How does a small helical protein grip a surface that is oily in some places and charged in others? This site on an AAA ATPase from an unclassified Synechococcus mixes tryptophans and prolines with arginines and loops of exposed backbone, so a binder must cover the nonpolar patches without stranding the polar groups. Every structure and outcome here is a computer prediction, not a laboratory measurement.

The target sequence: MLIGPPGSGKSTLAATLAESLRAPVVSSDNLRQELWGDAGIQGPWSELEPRLHGAIDNALAAAGTVIMDATHAQLSWRQRLMQRHQEARRVQWIGWWLQTPLHQCLAWNRSRHRHVPEPIIRAMHKRLTTPPDQPDPSEGFTSLIRLNPCGACLNKQVNRALQIIHSHEER

The starting minibinder, 63 residues long: MSLQERVFELYDEMMEQEPNSEEIDEYKDEAFDMLEEYADENPDFSDYEEDKDFIIKLFRLVF

Co-folded model of the target and the binder:
Amino acid sequence: MLIGPPGSGKSTLAATLAESLRAPVVSSDNLRQELWGDAGIQGPWSELEPRLHGAIDNALAAAGTVIMDATHAQLSWRQRLMQRHQEARRVQWIGWWLQTPLHQCLAWNRSRHRHVPEPIIRAMHKRLTTPPDQPDPSEGFTSLIRLNPCGACLNKQVNRALQIIHSHEER
Amino acid sequence: MSLQERVFELYDEMMEQEPNSEEIDEYKDEAFDMLEEYADENPDFSDYEEDKDFIIKLFRLVF
């Protein structure tokens, strides 16, 4: 599960994790593109949500691991996602929390051809840095990984985190 | 209070209710109704497309 506001670097992290784990990425933007021909179209949630869960189920069946690329700014949504897939399979949830500073989220958003309105980015960043929506290991994560793309190389941060996770699984 | 601020309040109310996907679509439709009512009441309203885009992008961040 990737966690971060718009402009936090989630797409770069998703690509890095997909390569390192040889795992598929499920993204709501990709599903919108498939359903309605445009990743930017809002579309009905009643059509999107079943397709999202179907894509997760298919990815888990085919590859054993899936990367969830969405904002996940709301505690209730993170819990709904984990609960939906927990009973059918013994799924381990790893949270990948991008702690990108607000100013960098805004700057990266401005550099994209398709912009999210800045009030939305500010609101989602605030939710992710304050209770009750702030990510916490007690939510049901096996591990909650904190990353800062403005710090050390993202690939190095990811590889270090995967080494730590792997060492815990061997014990 | 601006239209965008009122739409954020509606979004926050929605998220506190832990809605299903059909209920989320109802809140989204209410947000668009608020935009249309505001536009009808303010014939010189120049921010219609900006506020429409705001609603679209906000309600894409439901998860």

The binder's first helix lies against the target's Pro119 to Arg127 stretch, its second meets target Trp45, and its third runs past the target's loops to end near Trp45 and Trp77. Each step mutates the binder and is compared with the template, the best design so far, which changes only when a variant beats it.

Step 1 pairs E18F with F54L, and the variant is predicted to bind much more weakly. In the template, loop residue Glu18 rests on target Ser76, while Phe54 in helix 3 covers target Pro117 and Ile120. Leucine may cover that patch less well, but no reliable pose emerges to check.

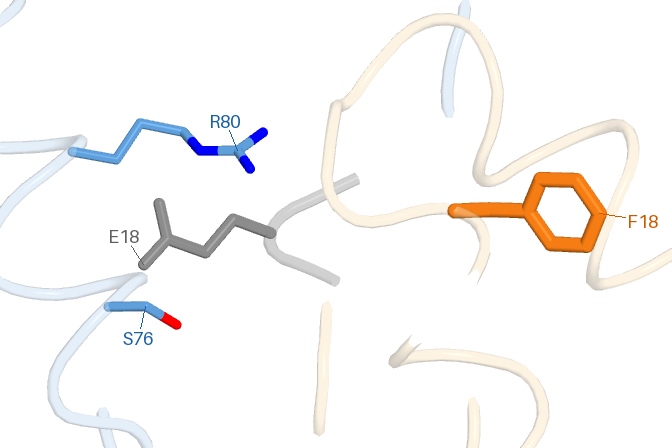
E18F near target Ser76 and Arg80, overlaid on the template's pose, with the old side chain gray, the new one orange and target residues blue. The close-ups each come from a single predicted structure, whose polar contacts are dashed; the text follows the consensus of the predictions, so the two can differ.

Step 2, with D25E, F54A, I56A and L61F, comes out far behind in the prediction and has no dependable placement. Asp25 in helix 2 normally hydrogen bonds to the backbone of target Trp45 and Ser46, an arrangement that glutamate could overshoot. Alanine also removes the ring at position 54.

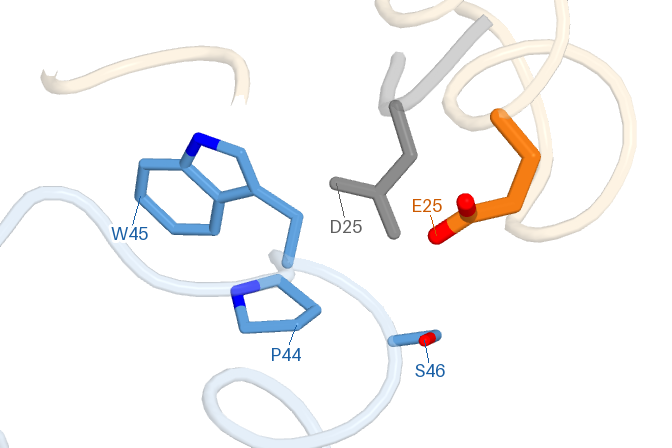
D25E overlaid on the template's pose, with target Pro44, Trp45 and Ser46.

In step 3, D25H and F63V are predicted to be very damaging. Histidine gives up the carboxylate of Asp25, and valine may be too short to replace the terminal Phe63 against target Trp45, Leu52 and Trp77. The new contacts are uncertain.

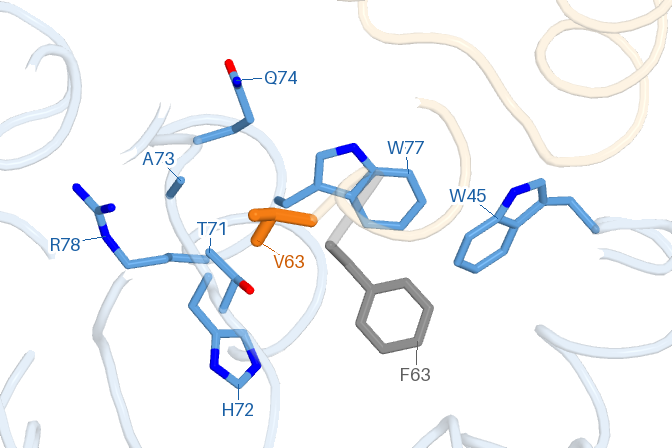
F63V overlaid on the template's pose, near target Trp45, His72 and Trp77.

F59H and V62F, in step 4, make the design less likely to bind, by the model, which cannot place it firmly. In helix 3 of the template, Phe59 hydrogen bonds through its backbone to target Gln42 and Trp45. Val62 sits against target Trp45 and Trp77, where a ring may not fit.

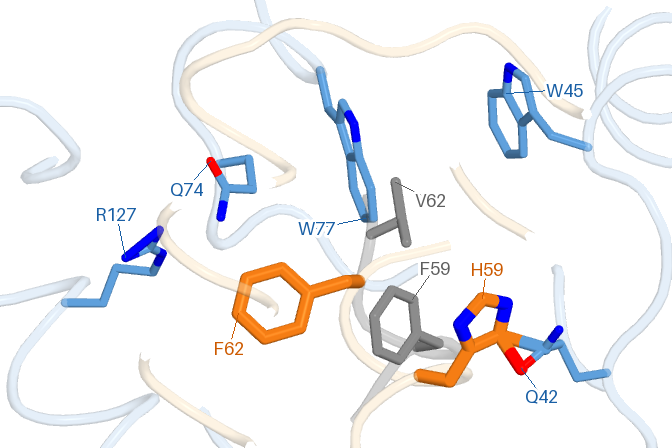
V62F and F59H, with target Gln42, Trp45 and Trp77.

Step 5 brings D12L and R60Y, which are predicted to destabilize the complex. Both remove a charge that forms a salt bridge: binder Asp12 with target Arg127, and binder Arg60 with target Asp29. The pose is too uncertain to show which matters.

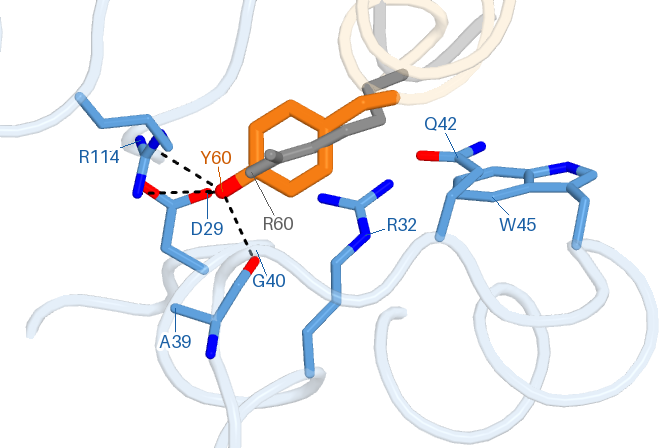
R60Y near target Asp29, Arg32 and Gln42.

With F8K, M15Y, F54Y and R60K, step 6 falls far behind in the prediction and yields no trustworthy structure. Phe8 in helix 1 had covered target Pro119, Ile120 and Ala123, an unpromising home for lysine's charge. Tyrosine also adds bulk where binder Met15 met target Gln74 and Trp77.

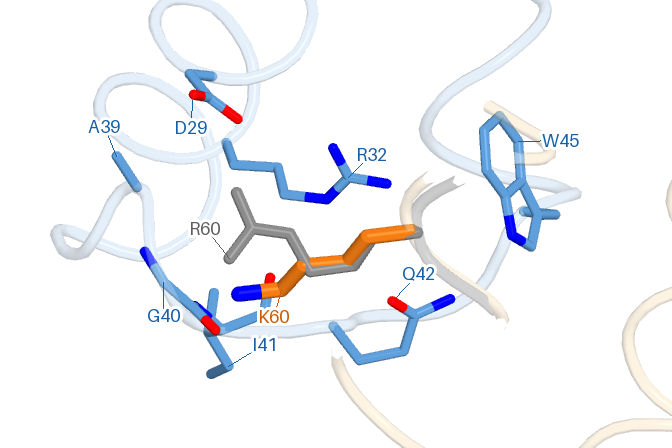
R60K overlaid on the template's pose, with target Asp29, Arg32 and Gln42.

Step 7 tries Y11W and F54W, and weaker binding is predicted. Binder Tyr11 lay against target Met124 and Arg127. Larger rings there and at position 54 may crowd the interface, though the binder's position is unresolved.

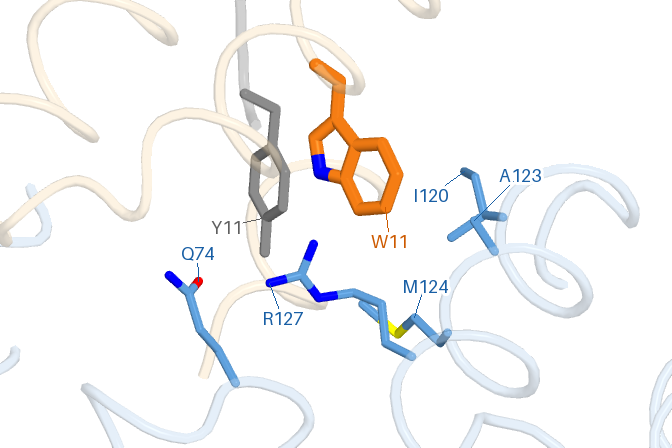
Y11W beside target Met124 and Arg127.

I56D and R60Q leave step 8 behind in the prediction, again without a settled pose. Binder Ile56 only grazed target Gly40 and Gln42. Aspartate adds a charge there, while glutamine at position 60 cannot keep the salt bridge to target Asp29.

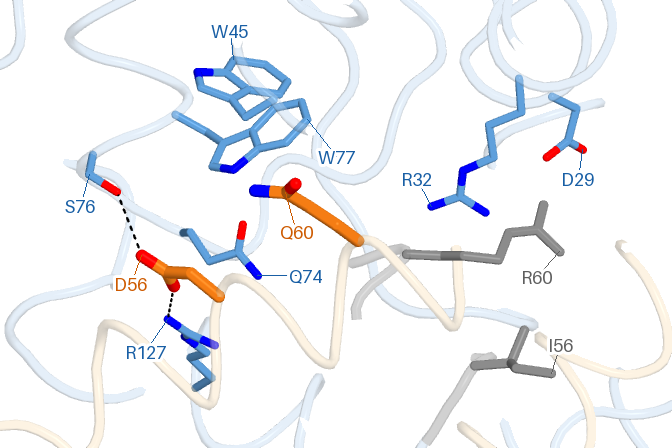
R60Q and I56D, with target Asp29, Arg32 and Trp45.

Step 9 combines I24V, K28Q, R60W and F63L, and the result is predicted to bind much more tightly. In helix 2, Val24 keeps isoleucine's contacts with target Trp45 and Trp77, and Gln28 hydrogen bonds to target Gln42 where lysine had bonded to the Gly43 backbone. Leu63 stays against target Trp45 and Leu52 but leaves Trp77.

Trp60 gives up the salt bridge to target Asp29, yet still lies on target Arg32, Gly40 and Gln42 and no longer puts a positive charge beside Arg32. Relieving that repulsion cannot be the whole explanation, since the tyrosine and glutamine variants removed the charge too. The broad ring may fit better, but the credit is shared among all four mutations, which carry forward as the new template.

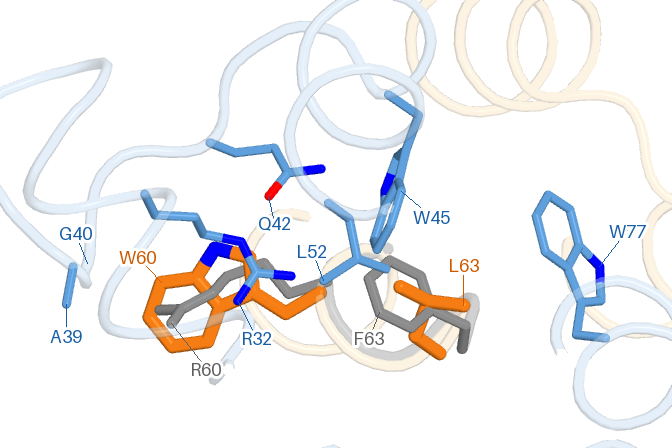
R60W and F63L, with target Arg32, Gln42, Trp45 and Leu52.

Step 10, S21A with L61Q, is predicted to bind more weakly than this template. Alanine loses the hydrogen bond from Ser21, in helix 2, to target Glu49. Gln61 gains one to target Thr71, but brings a polar amide among target Pro6, Ile120 and Met124, which may offset the gain.

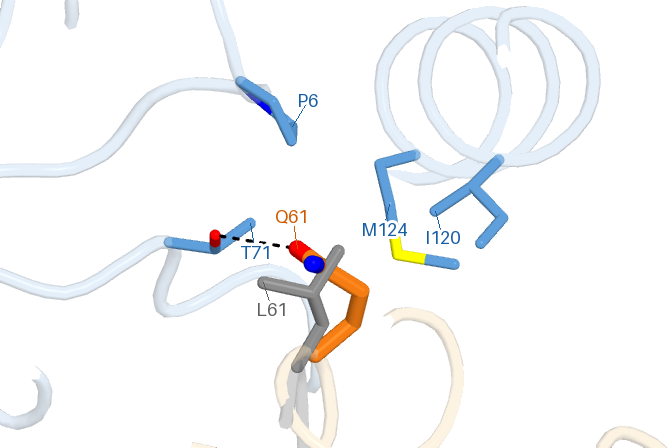
L61Q among target Pro6, Thr71, Ile120 and Met124.

In step 11, E18D and D53Y are predicted to destabilize the complex greatly. Both positions had little hold on the target, and now Asp18 forms a salt bridge with target Arg80 while Tyr53 reaches target His115 and Pro117. Meanwhile, binder Pro19 loses its backbone bond to Arg80, and binder Ser21 leaves target Trp45. The new contacts may come at the expense of better ones.

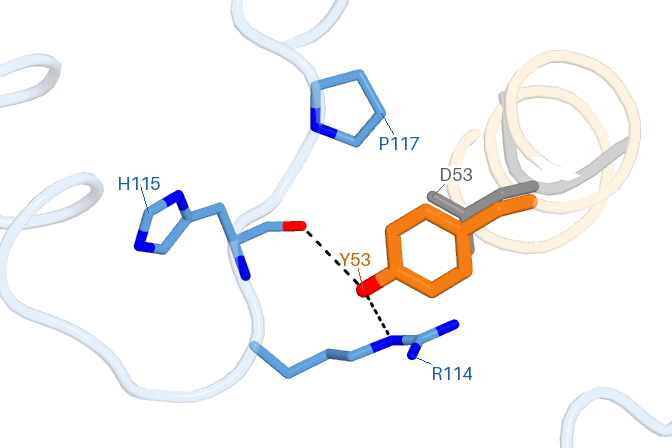
D53Y beside target Arg114, His115 and Pro117.

D12K, M15Q, F54H and K57E make step 12 far less likely to bind, by the model, and no clear pose forms. Lysine at position 12 would repel target Arg127, and positions 15 and 54 become more polar. Glutamate would remove the like charge near target Arg114, but probably also the bond from binder Lys57 to the target's His115 backbone.

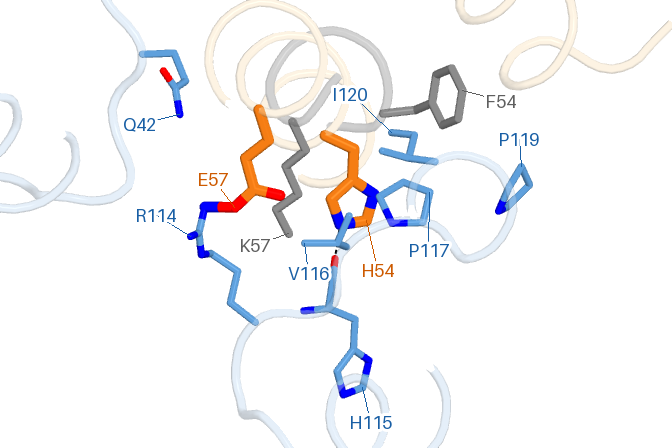
K57E and F54H, with target Arg114, His115, Pro117 and Ile120.

Step 13 introduces E22H and L63M and lands far behind in the prediction. His22 settles on target Ser46, which glutamate only brushed. Met63 keeps leucine's partners and adds target Ser28, Ala70 and a backbone bond with His72. Binder Met15 and Pro19 lose their packing on target Trp77, but the contacts do not clearly explain so large a drop.

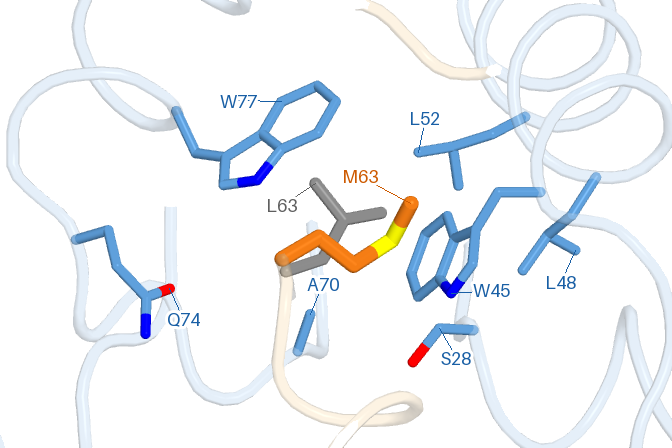
L63M among target Ser28, Trp45, Leu52 and Ala70.

For step 14, S21K, V24I, F54Y and F59L are predicted to be highly damaging, with no credible docking. Lysine could in principle pair with target Glu49, but may be too long for serine's place against target Trp45 and Ser46. Phe54 is also altered again.

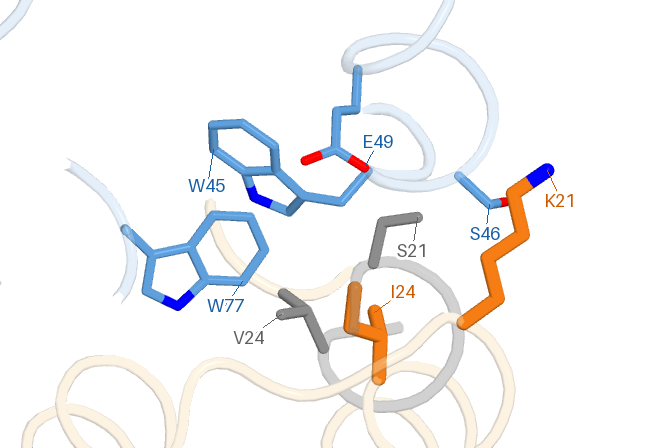
S21K and V24I overlaid on the template's pose, with target Trp45, Glu49 and Trp77.

Step 15 makes F8Y, K57P, L58M and L61F, and predicted binding drops sharply, leaving the pose undefined. Proline at position 57 could disrupt helix 3, right beside the contact between binder Leu58 and target Ile120. A rigid ring may also fit poorly where Leu61 met target Pro6 and Met124.

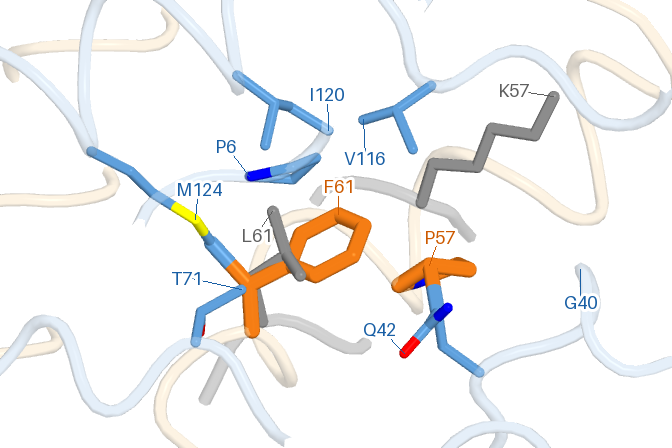
L61F and K57P, with target Pro6, Val116, Ile120 and Met124.

Step 16 pairs F8L with L61M and comes out ahead in the prediction. Leu8 only skims target Pro119 and Ala123, while binder Phe54 picks up contact with Pro119. Met61 keeps target Pro6 and Met124 and extends to Thr71 and Ile120. A flexible, nonpolar chain plausibly suits this pocket better than glutamine or phenylalanine, although its effect cannot be separated from F8L. Both mutations join the template.

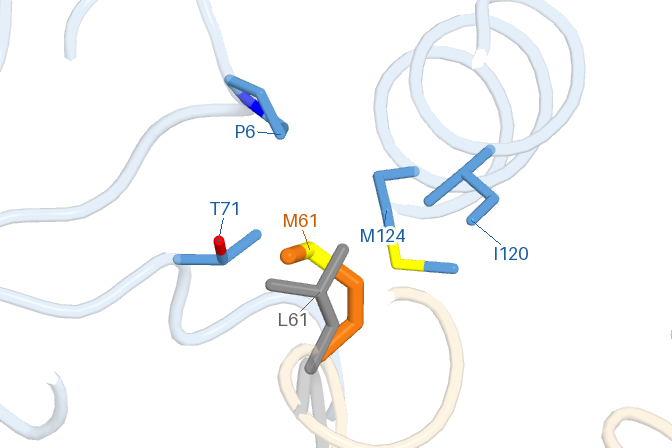
L61M among target Pro6, Thr71, Ile120 and Met124.

In step 17, S21Y, D25Q, I56Q and V62F give a design predicted to bind far more weakly, with no convincing pose. Large rings replace small residues against target Trp45, and glutamine may not reproduce the bonds from Asp25 to the target backbone.

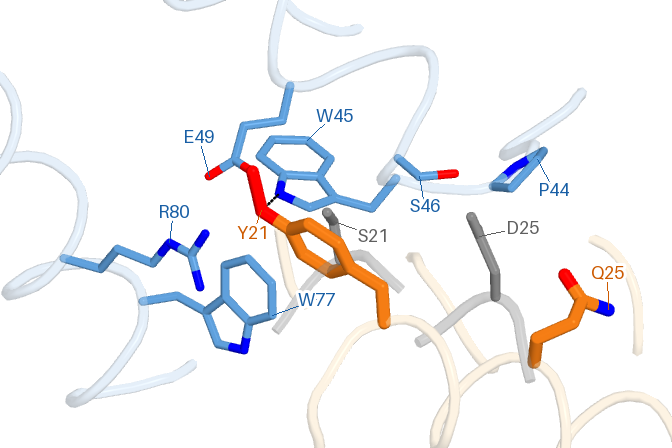
S21Y and D25Q, with target Trp45, Ser46 and Glu49.

Q4W, P19L, S21N and F59Y put step 18 far behind in the prediction. Binder Pro19 had bonded through its backbone to target Trp77, and leucine may loosen that loop. Asparagine could disturb the link from position 21 to target Glu49, but no firm structure supports either idea.

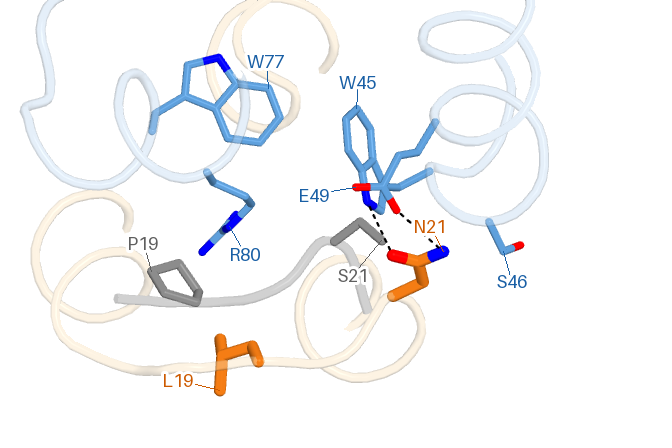
S21N and P19L, with target Trp45, Glu49 and Trp77.

Step 19, with N20T, V24I, Q28M and W60R, is predicted to destabilize the complex severely. Thr20 remains peripheral, Ile24 loses target Trp77, and Met28 cannot make glutamine's hydrogen bonds to target Gln42 and Gly43. Arg60 recovers the salt bridge to target Asp29 along with the like charge beside Arg32. Largely undoing step 9 supports that group of mutations without singling one out.

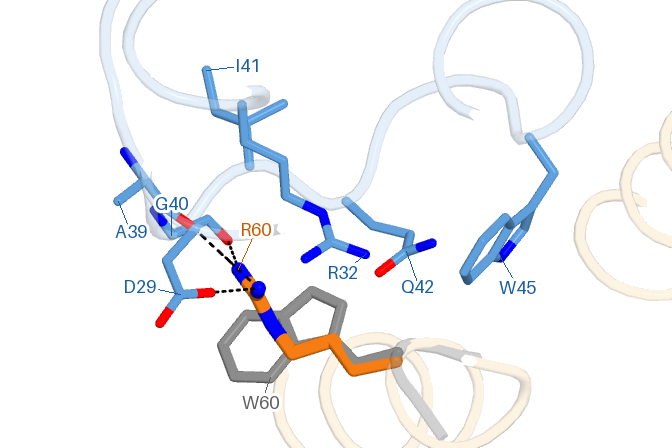
W60R near target Asp29, Arg32 and Gly40.

The best design is the template from step 16, carrying F8L, I24V, K28Q, R60W, L61M and F63L. It has a confidently modelled interface and is predicted to bind much more tightly than the start.

Its sequence: MSLQERVLELYDEMMEQEPNSEEVDEYQDEAFDMLEEYADENPDFSDYEEDKDFIIKLFWMVL

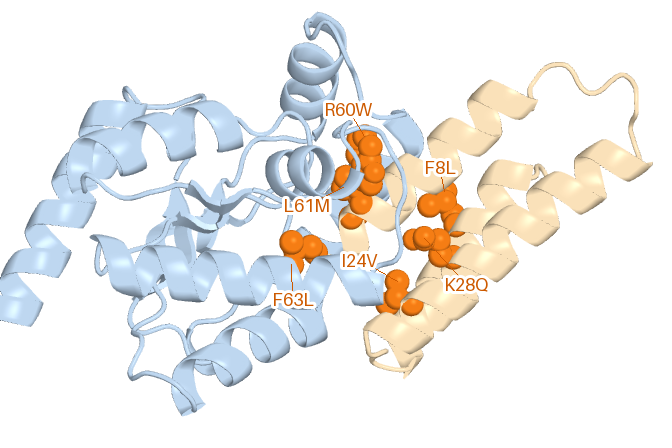
The final complex, with the target pale blue, the binder pale orange and side chains that differ from the start as orange spheres.

For this target, the predictions favor modest aliphatic side chains around its Trp45: binder Val24 and Val62, which also meet Trp77, and Leu63, which reaches Leu52. They favor short hydrogen bonders nearby, with binder Ser21 facing target Glu49 and Asp25 facing the Trp45 and Ser46 backbone, plus Gln28 for target Gln42. Helix 3 fares best with Phe54 on target Pro117 and Ile120, Trp60 against target Arg32, and Met61 between target Pro6 and Met124. In helix 1, binder Asp12 answers target Arg127.

The predictions disfavor bulk at binder positions 21 and 62, replacement of Asp25 or Phe54, and positive charge facing the target's arginines. Since mutations always came in groups, these are patterns rather than isolated effects, and an extra salt bridge or hydrogen bond is no guarantee of tighter predicted binding.